Client: The target is a bacterial phosphoesterase.

Target sequence: MKIGIISDTHDHLIKIKEAVDIFLLHKVDLVLHAGDFVAPFSLHPLNDSGISWFGVFGNNDGEKEGLLKFSSGRIKESPFFIEEEGKKIALTHIFQEVEADIIIFGHTHKPQIEEKDGKLLINPGEACGWLSNKSSVVIFDLASFKPQLIYF

Starting binder: QRLRLSPRERFEIRRKGLSEASRLYWEYVGGGDMDRRYRAEDEFYRALQRGDEERWDRAVEELERAIENPSQRRDARSRLRSPEFRGRLRRLR

Predicted starting complex, target first:
Amino acid sequence: MKIGIISDTHDHLIKIKEAVDIFLLHKVDLVLHAGDFVAPFSLHPLNDSGISWFGVFGNNDGEKEGLLKFSSGRIKESPFFIEEEGKKIALTHIFQEVEADIIIFGHTHKPQIEEKDGKLLINPGEACGWLSNKSSVVIFDLASFKPQLIYF
Amino acid sequence: QRLRLSPRERFEIRRKGLSEASRLYWEYVGGGDMDRRYRAEDEFYRALQRGDEERWDRAVEELERAIENPSQRRDARSRLRSPEFRGRLRRLR
């Protein structure tokens, strides 16, 4: 199973579309979005992609009712837990120490992949690219337990 | 020194500008032609990258042409070309 990991998209619709194209090219099976979508219209590229996805609310996601409705309930409160292929994945916007094999988070706009205390920590960085002038996502191969950071 | 923006300040101006333009596009035009919308978003984005007021104004004119309702057209122009917003845009140069 390949998981596409994206965060901090901040309404940047063209970069979201570019990220979705990357996920399609890599044959991603599931997208996890670590938050800061901002407006419901920004969900359009994910909804049109045909890829299953879930997300969590970030600190700039004030239009919660619209985001819930337009995502068909796929955006959850942090932390959100998923189990796939015997691995427990925690998805949160702001980093939290939780019981999981993988902790996915965002918020800092800085990509981060590290192993700590038997857990894999993944921040895909910012998809919007506003702070760093570099958009990034992570493709995570769950079977090999290997993350791949991709700039675009 | 007062005119020089930090990376965080540039982020906020660009994010707010793009978000406001994108909301008005969605609200007054909708998502019927997504290719047209992606192209419009790109023009707003490029204008915000360099504080390009002329490019911003052309992007707003394209949005105005897409809006059928005259009252909504005036509202979009008023919001996106306000003196306050244009002052922020100039600071991105």
């Amino acid at each position: 199973m390949k998981i596409g990991i994206i965060s901090d998209t901040h309404d940047h619709l063209i970069k979201i579309k570019e990220a979705v194209d990357i996920f399609l090219l890599h044959k991603v099976d599931l997208v996890l979005h670590a938050g800061d979508f901002v407006a419901p219209f920004s969900l359009h590229p994910l909804n049109d992609s045909g890829i299953s996805w879930f997300g969590v609310f970030g600190n700039n996601d004030g239009e919660k009712e619209g985001l819930l409705k337009f995502s068909s309930g796929r955006i959850k409160e942090s932390p959100f837990f998923i189990e796939e292929e015997g691995k427990k994945i925690a998805l949160t916007h702001i980093f939290q120490e939780v019981e999981a094999d993988i902790i996915i988070f965002g918020h800092t706009h800085k990509p981060q992949i590290e192993e700590k205390d038997g857990k894999l920590l993944i921040n895909p960085g910012e998809a919007c690219g506003w702070l760093s002038n570099k958009s990034s996502v992570v493709i995570f191969d769950l079977a090999s337990f290997k993350p791949q950071l991709i700039y675009f | 020194q007062r005119l020089r923006l930090s990376p965080r300040e540039r982020f906020e101006i660009r994010r707010k500008g793009l978000s406001e333009a994108s909301r008005l596009y969605w609200e007054y035009v909708g998502g019927g032609d997504m290719d047209r919308r992606y192209r419009a978003e790109d023009e707003f984005y490029r204008a915000l990258q360099r504080g390009d007021e002329e490019r911003w104004d052309r992007a707003v004119e394209e949005l105005e042409r897409a809006i059928e309702n005259p009252s909504q057209r005036r509202d979009a122009r008023s919001r996106l070309r306000s003196p306050e917003f244009r002052g922020r845009l100039r600071r991105l140069r």

Consultant: Every structure and binding outcome here is a computational prediction, not a measurement.

Client: Does R14L improve binding over the starting design?

Consultant: No, predicted binding is on a par. Leucine lies against target Trp130 as arginine did, so this contact seems not to need a charge. The start remains the working design.

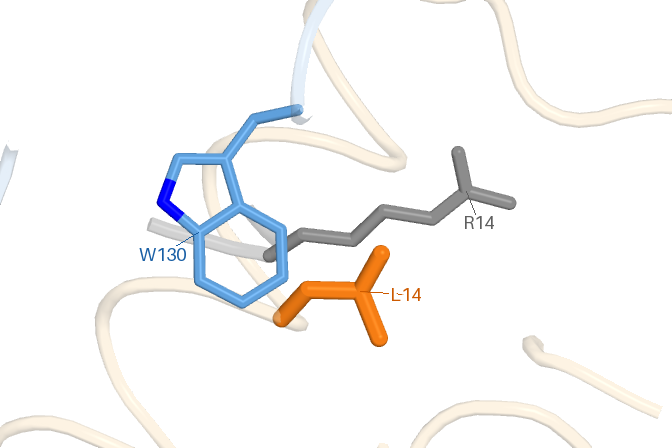
R14L beside target Trp130, with old side chains gray, new ones orange and target residues blue. Dashes in these pictures mark polar contacts in a single prediction; the text follows the consensus of the predictions, so the two can differ.

Client: If the binder carried Y45V, would it bind more strongly?

Consultant: Yes, much more strongly in the model, so we keep it. Valine, on the second helix, retains tyrosine's contacts with target His12 and Trp130, while binder Glu41 gains target Ile14 and binder Gln49 reaches Trp130. The smaller side chain may let this helix settle closer.

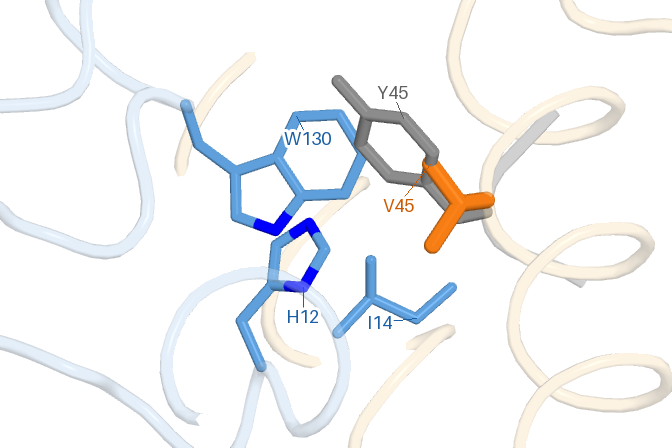
Y45V with target His12, Ile14 and Trp130.

Client: How would you categorise W26T+D42W?

Consultant: Strongly affinity-reducing, by prediction. Binder Trp26 covered target Phe41 and His44, whereas threonine only grazes Phe41. The new Trp42 meets target Ile14, as aspartate did. Losing the broad ring at 26 may be the cost, but this round cannot separate the changes.

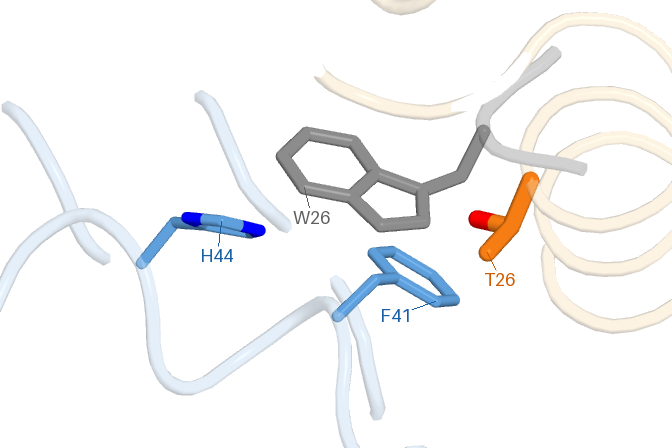
W26T with target Phe41 and His44.

Client: Could R15K weaken the interaction?

Consultant: Yes, it likely does. Arginine on the first helix brushed target His10, Asn60 and Trp130, while lysine rests against His10 alone. Arginine's wider, hydrogen-bonding tip may suit this spot better.

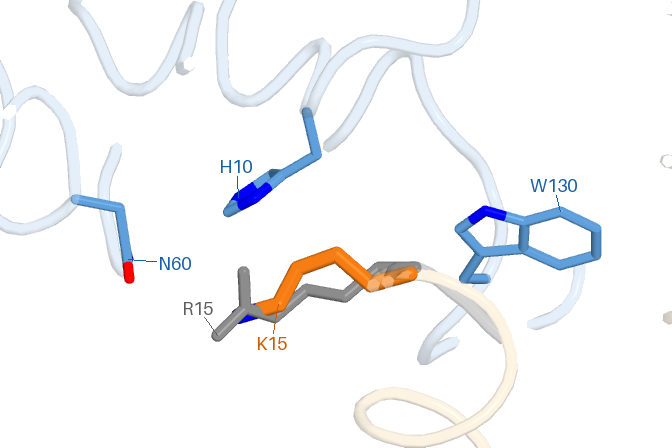
R15K with target His10, Asn60 and Trp130.

Client: Against the working design, does S22L improve binding?

Consultant: Yes, predicted binding improves, and the change stays. Both residues touch target Phe41, but leucine offers that ring more hydrophobic surface, a plausible advantage. Binder Trp26 also reaches target Leu13, and binder Glu41 gains hydrogen bonds to the backbone of target Leu13 and Ile14.

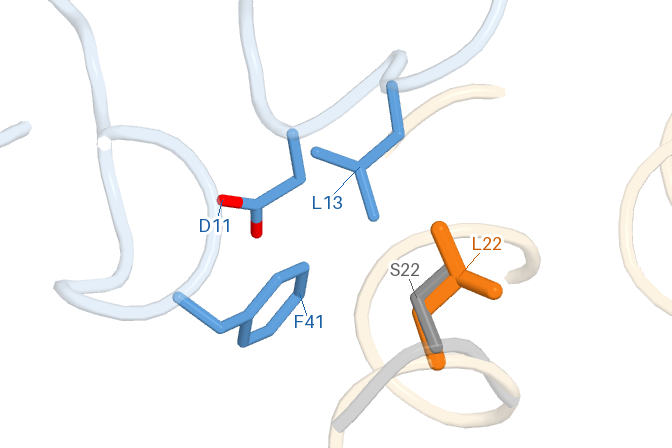
S22L with target Asp11, Leu13 and Phe41.

Client: Would binding get stronger with R14Q?

Consultant: No, it is expected to stay about the same, so Arg14 remains. Glutamine, like arginine and leucine, leans on target Trp130, which appears to accept quite different neighbours here.

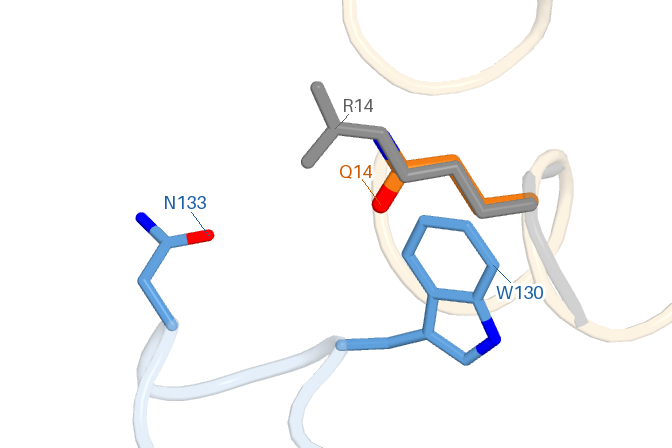
R14Q with target Trp130 and Asn133.

Client: Which category does L48Q fall into?

Consultant: It is predicted to be sharply affinity-reducing. Leucine on the second helix only skimmed target Trp130, but glutamine makes no lasting target contact, and binder Gln49 loses Trp130 too. Leucine may provide hydrophobic support that positions this part of the helix.

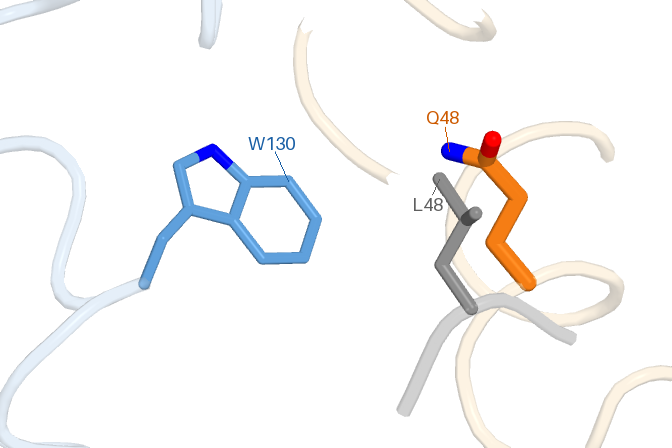
L48Q with target Trp130.

Client: Might L22I+R23K weaken the interaction?

Consultant: Yes, the predicted loss is large. Isoleucine still meets target Phe41, but binder Arg23's salt bridge to target Glu63 gives way to faint lysine contacts with Phe41 and Glu63. The shorter reach of lysine could be responsible, as could isoleucine's different branching.

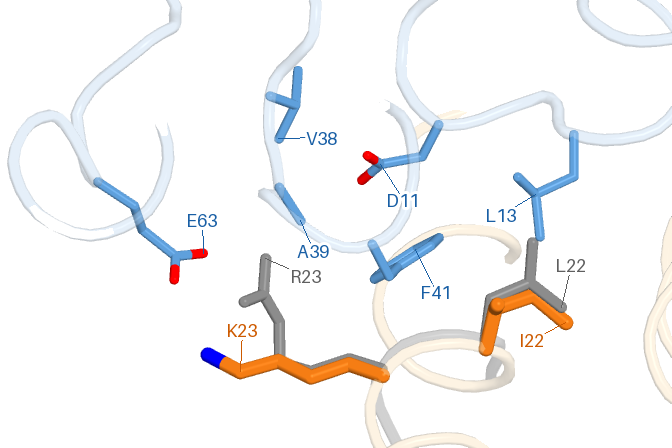
L22I+R23K with target Asp11, Leu13, Phe41 and Glu63 among the residues drawn.

Client: Is binding improved in the E41M version?

Consultant: No, computed binding declines. Glutamate nestled against target Leu13 and Ile14 and hydrogen-bonded to their backbone. Methionine merely brushes Leu13, and binder Arg15 loses target His10. Backbone NH groups at the start of a target helix suit a carboxylate, which methionine probably cannot replace.

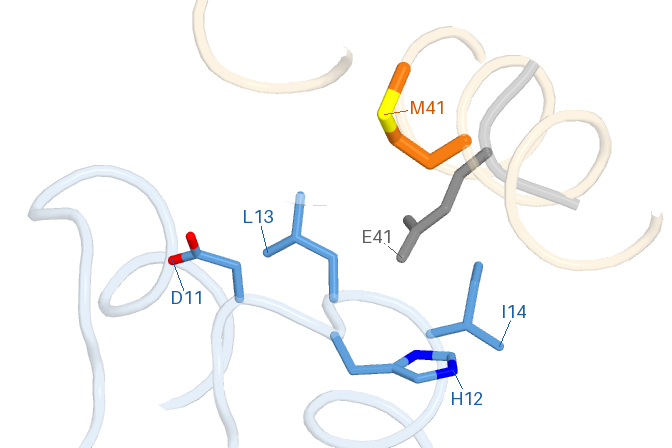
E41M with target Asp11, His12, Leu13 and Ile14.

Client: With R14Q+R37E, would the binder hold more tightly?

Consultant: Yes, it is predicted to, and both changes enter the working design. Gln14 keeps arginine's contact with target Trp130. Binder Arg37 had no persistent target partner, and Glu37 just grazes target Leu13. Since R14Q alone was neutral, R37E seems to make the difference, perhaps together with it, though so faint a contact does not explain why.

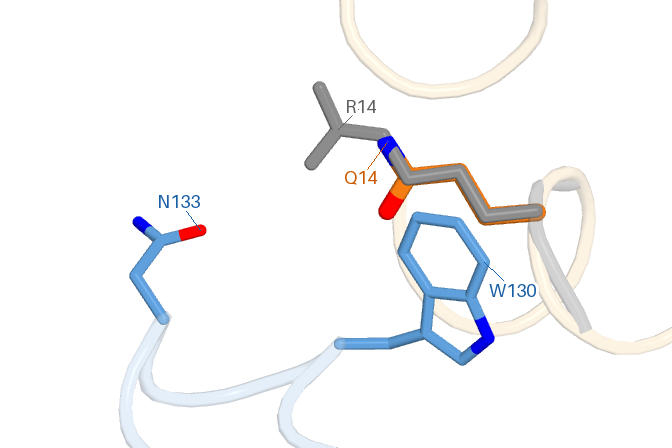
R14Q with target Trp130 and Asn133.

Client: How would you classify P7V+L22A?

Consultant: Affinity-reducing in the model. Valine on the first helix contacts target Leu131 more fully than proline did, and alanine still touches target Phe41. Binder Leu18, Ser19 and Asp42 also gain contacts. Less hydrophobic bulk at 22 may outweigh all this, consistent with leucine's edge over serine, but P7V could contribute.

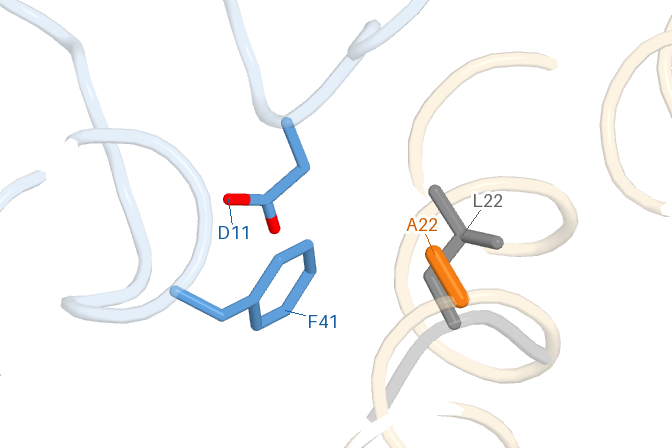
L22A with target Asp11 and Phe41.

Client: Could Q14F+E41A loosen the interaction?

Consultant: Yes, it likely loosens it greatly. Phenylalanine keeps the contact with target Trp130. Alanine still touches target Leu13 and Ile14, but lacks glutamate's hydrogen bonds to their backbone and to target His12. Despite some new contacts elsewhere, binder Arg15 also loses its hydrogen bond to target Asn60. The methionine result makes E41A the likelier cause, although Q14F is untested alone.

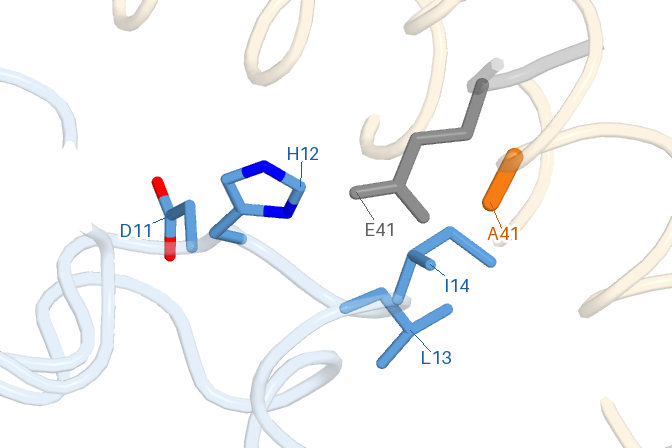
E41A with target Asp11, His12, Leu13 and Ile14.

Client: Does N69D bind better than the working design?

Consultant: No, the two are predicted to be level, so Asn69 stays. This position lies in a binder loop, where neither residue makes sustained contact with the target.

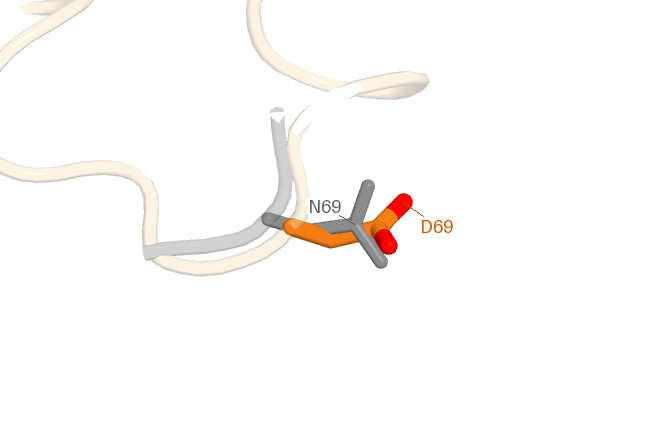
N69D, with no target residue near enough to draw.

Client: If the binder had Q49E, would binding strengthen?

Consultant: No, modelled binding hardly changes, and we keep Gln49. Glutamate has nearly the same shape and also rests against target Trp130, so the added charge appears to matter little.

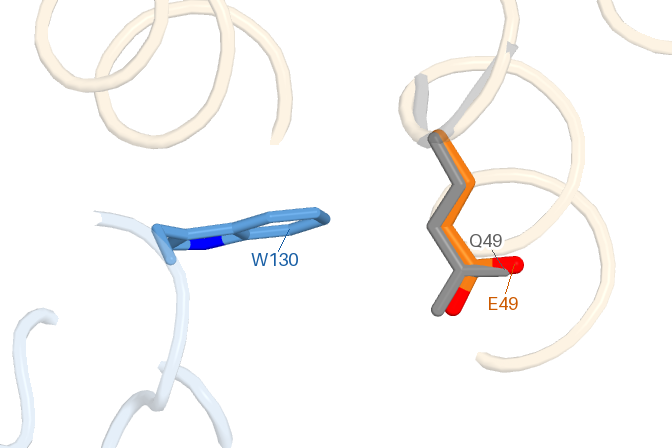
Q49E with target Trp130.

Client: What category fits R23G+Q49I?

Consultant: Heavily affinity-reducing, by prediction. Glycine gives up the salt bridge to target Glu63, isoleucine loses glutamine's contact with target Trp130, and binder Arg15's hydrogen bond to target Asn60 disappears. Glycine may also destabilise the first helix. Either change, or both, could account for the drop.

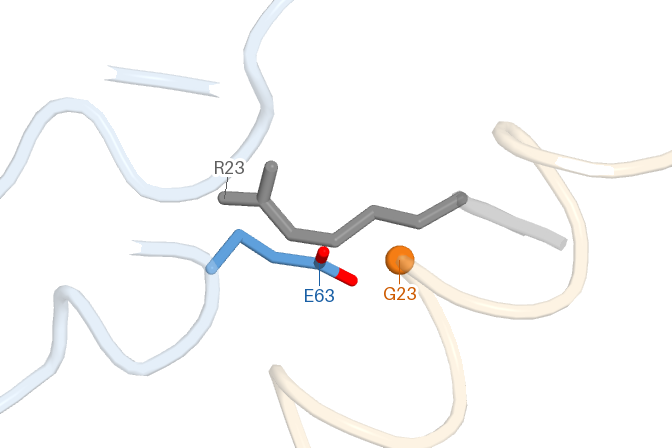
R23G with target Glu63, the old binder laid onto the new pose.

Client: Which design comes out best overall?

Consultant: The one carrying R14Q+S22L+R37E+Y45V. It is predicted to bind far better than the start, with a confidently modelled interface.

Final binder: QRLRLSPRERFEIQRKGLSEALRLYWEYVGGGDMDREYRAEDEFVRALQRGDEERWDRAVEELERAIENPSQRRDARSRLRSPEFRGRLRRLR

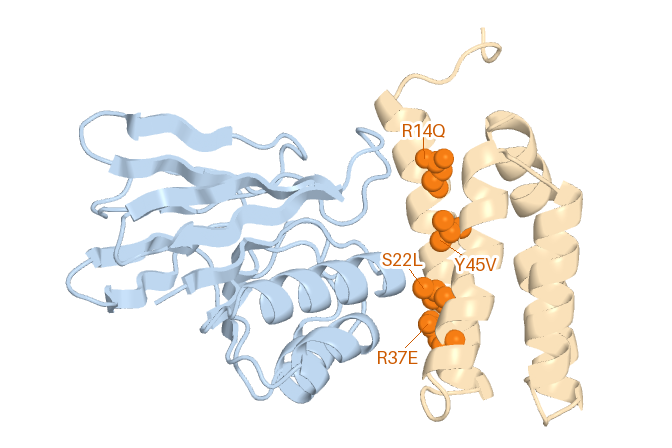
The final complex, with the target pale blue, the binder pale orange and side chains that differ from the start as orange spheres.

Client: What does this target want from a binder?

Consultant: The predictions favor two helices that combine hydrophobic contact with a few well-placed polar anchors.

On the first helix, they favor leucine at 22 against target Phe41, and arginine at 15 near target His10 and Asn60. Binder Trp26 on Phe41 and Arg23 paired with target Glu63 also look worth keeping, though both were only changed alongside other residues. Binder Phe11, Leu18 and Ser19 contact the target too, but were never varied.

On the second helix, they favor glutamate at 41 for hydrogen bonds to target His12 and the Leu13 and Ile14 backbone, compact valine at 45 against His12 and Trp130, and hydrophobic leucine at 48 beside Trp130. Glutamate is preferred at 37, at least with Gln14, and the unvaried binder Tyr38 covers target Leu13, Ile14 and Lys17.

Binder positions 14, 49 and 69 tolerate the single changes tried. The predictions argue against a bulky ring at 45, a polar residue at 48, small side chains at 22 or 26, and losing the carboxylate at 41 or the arginines at 15 and 23.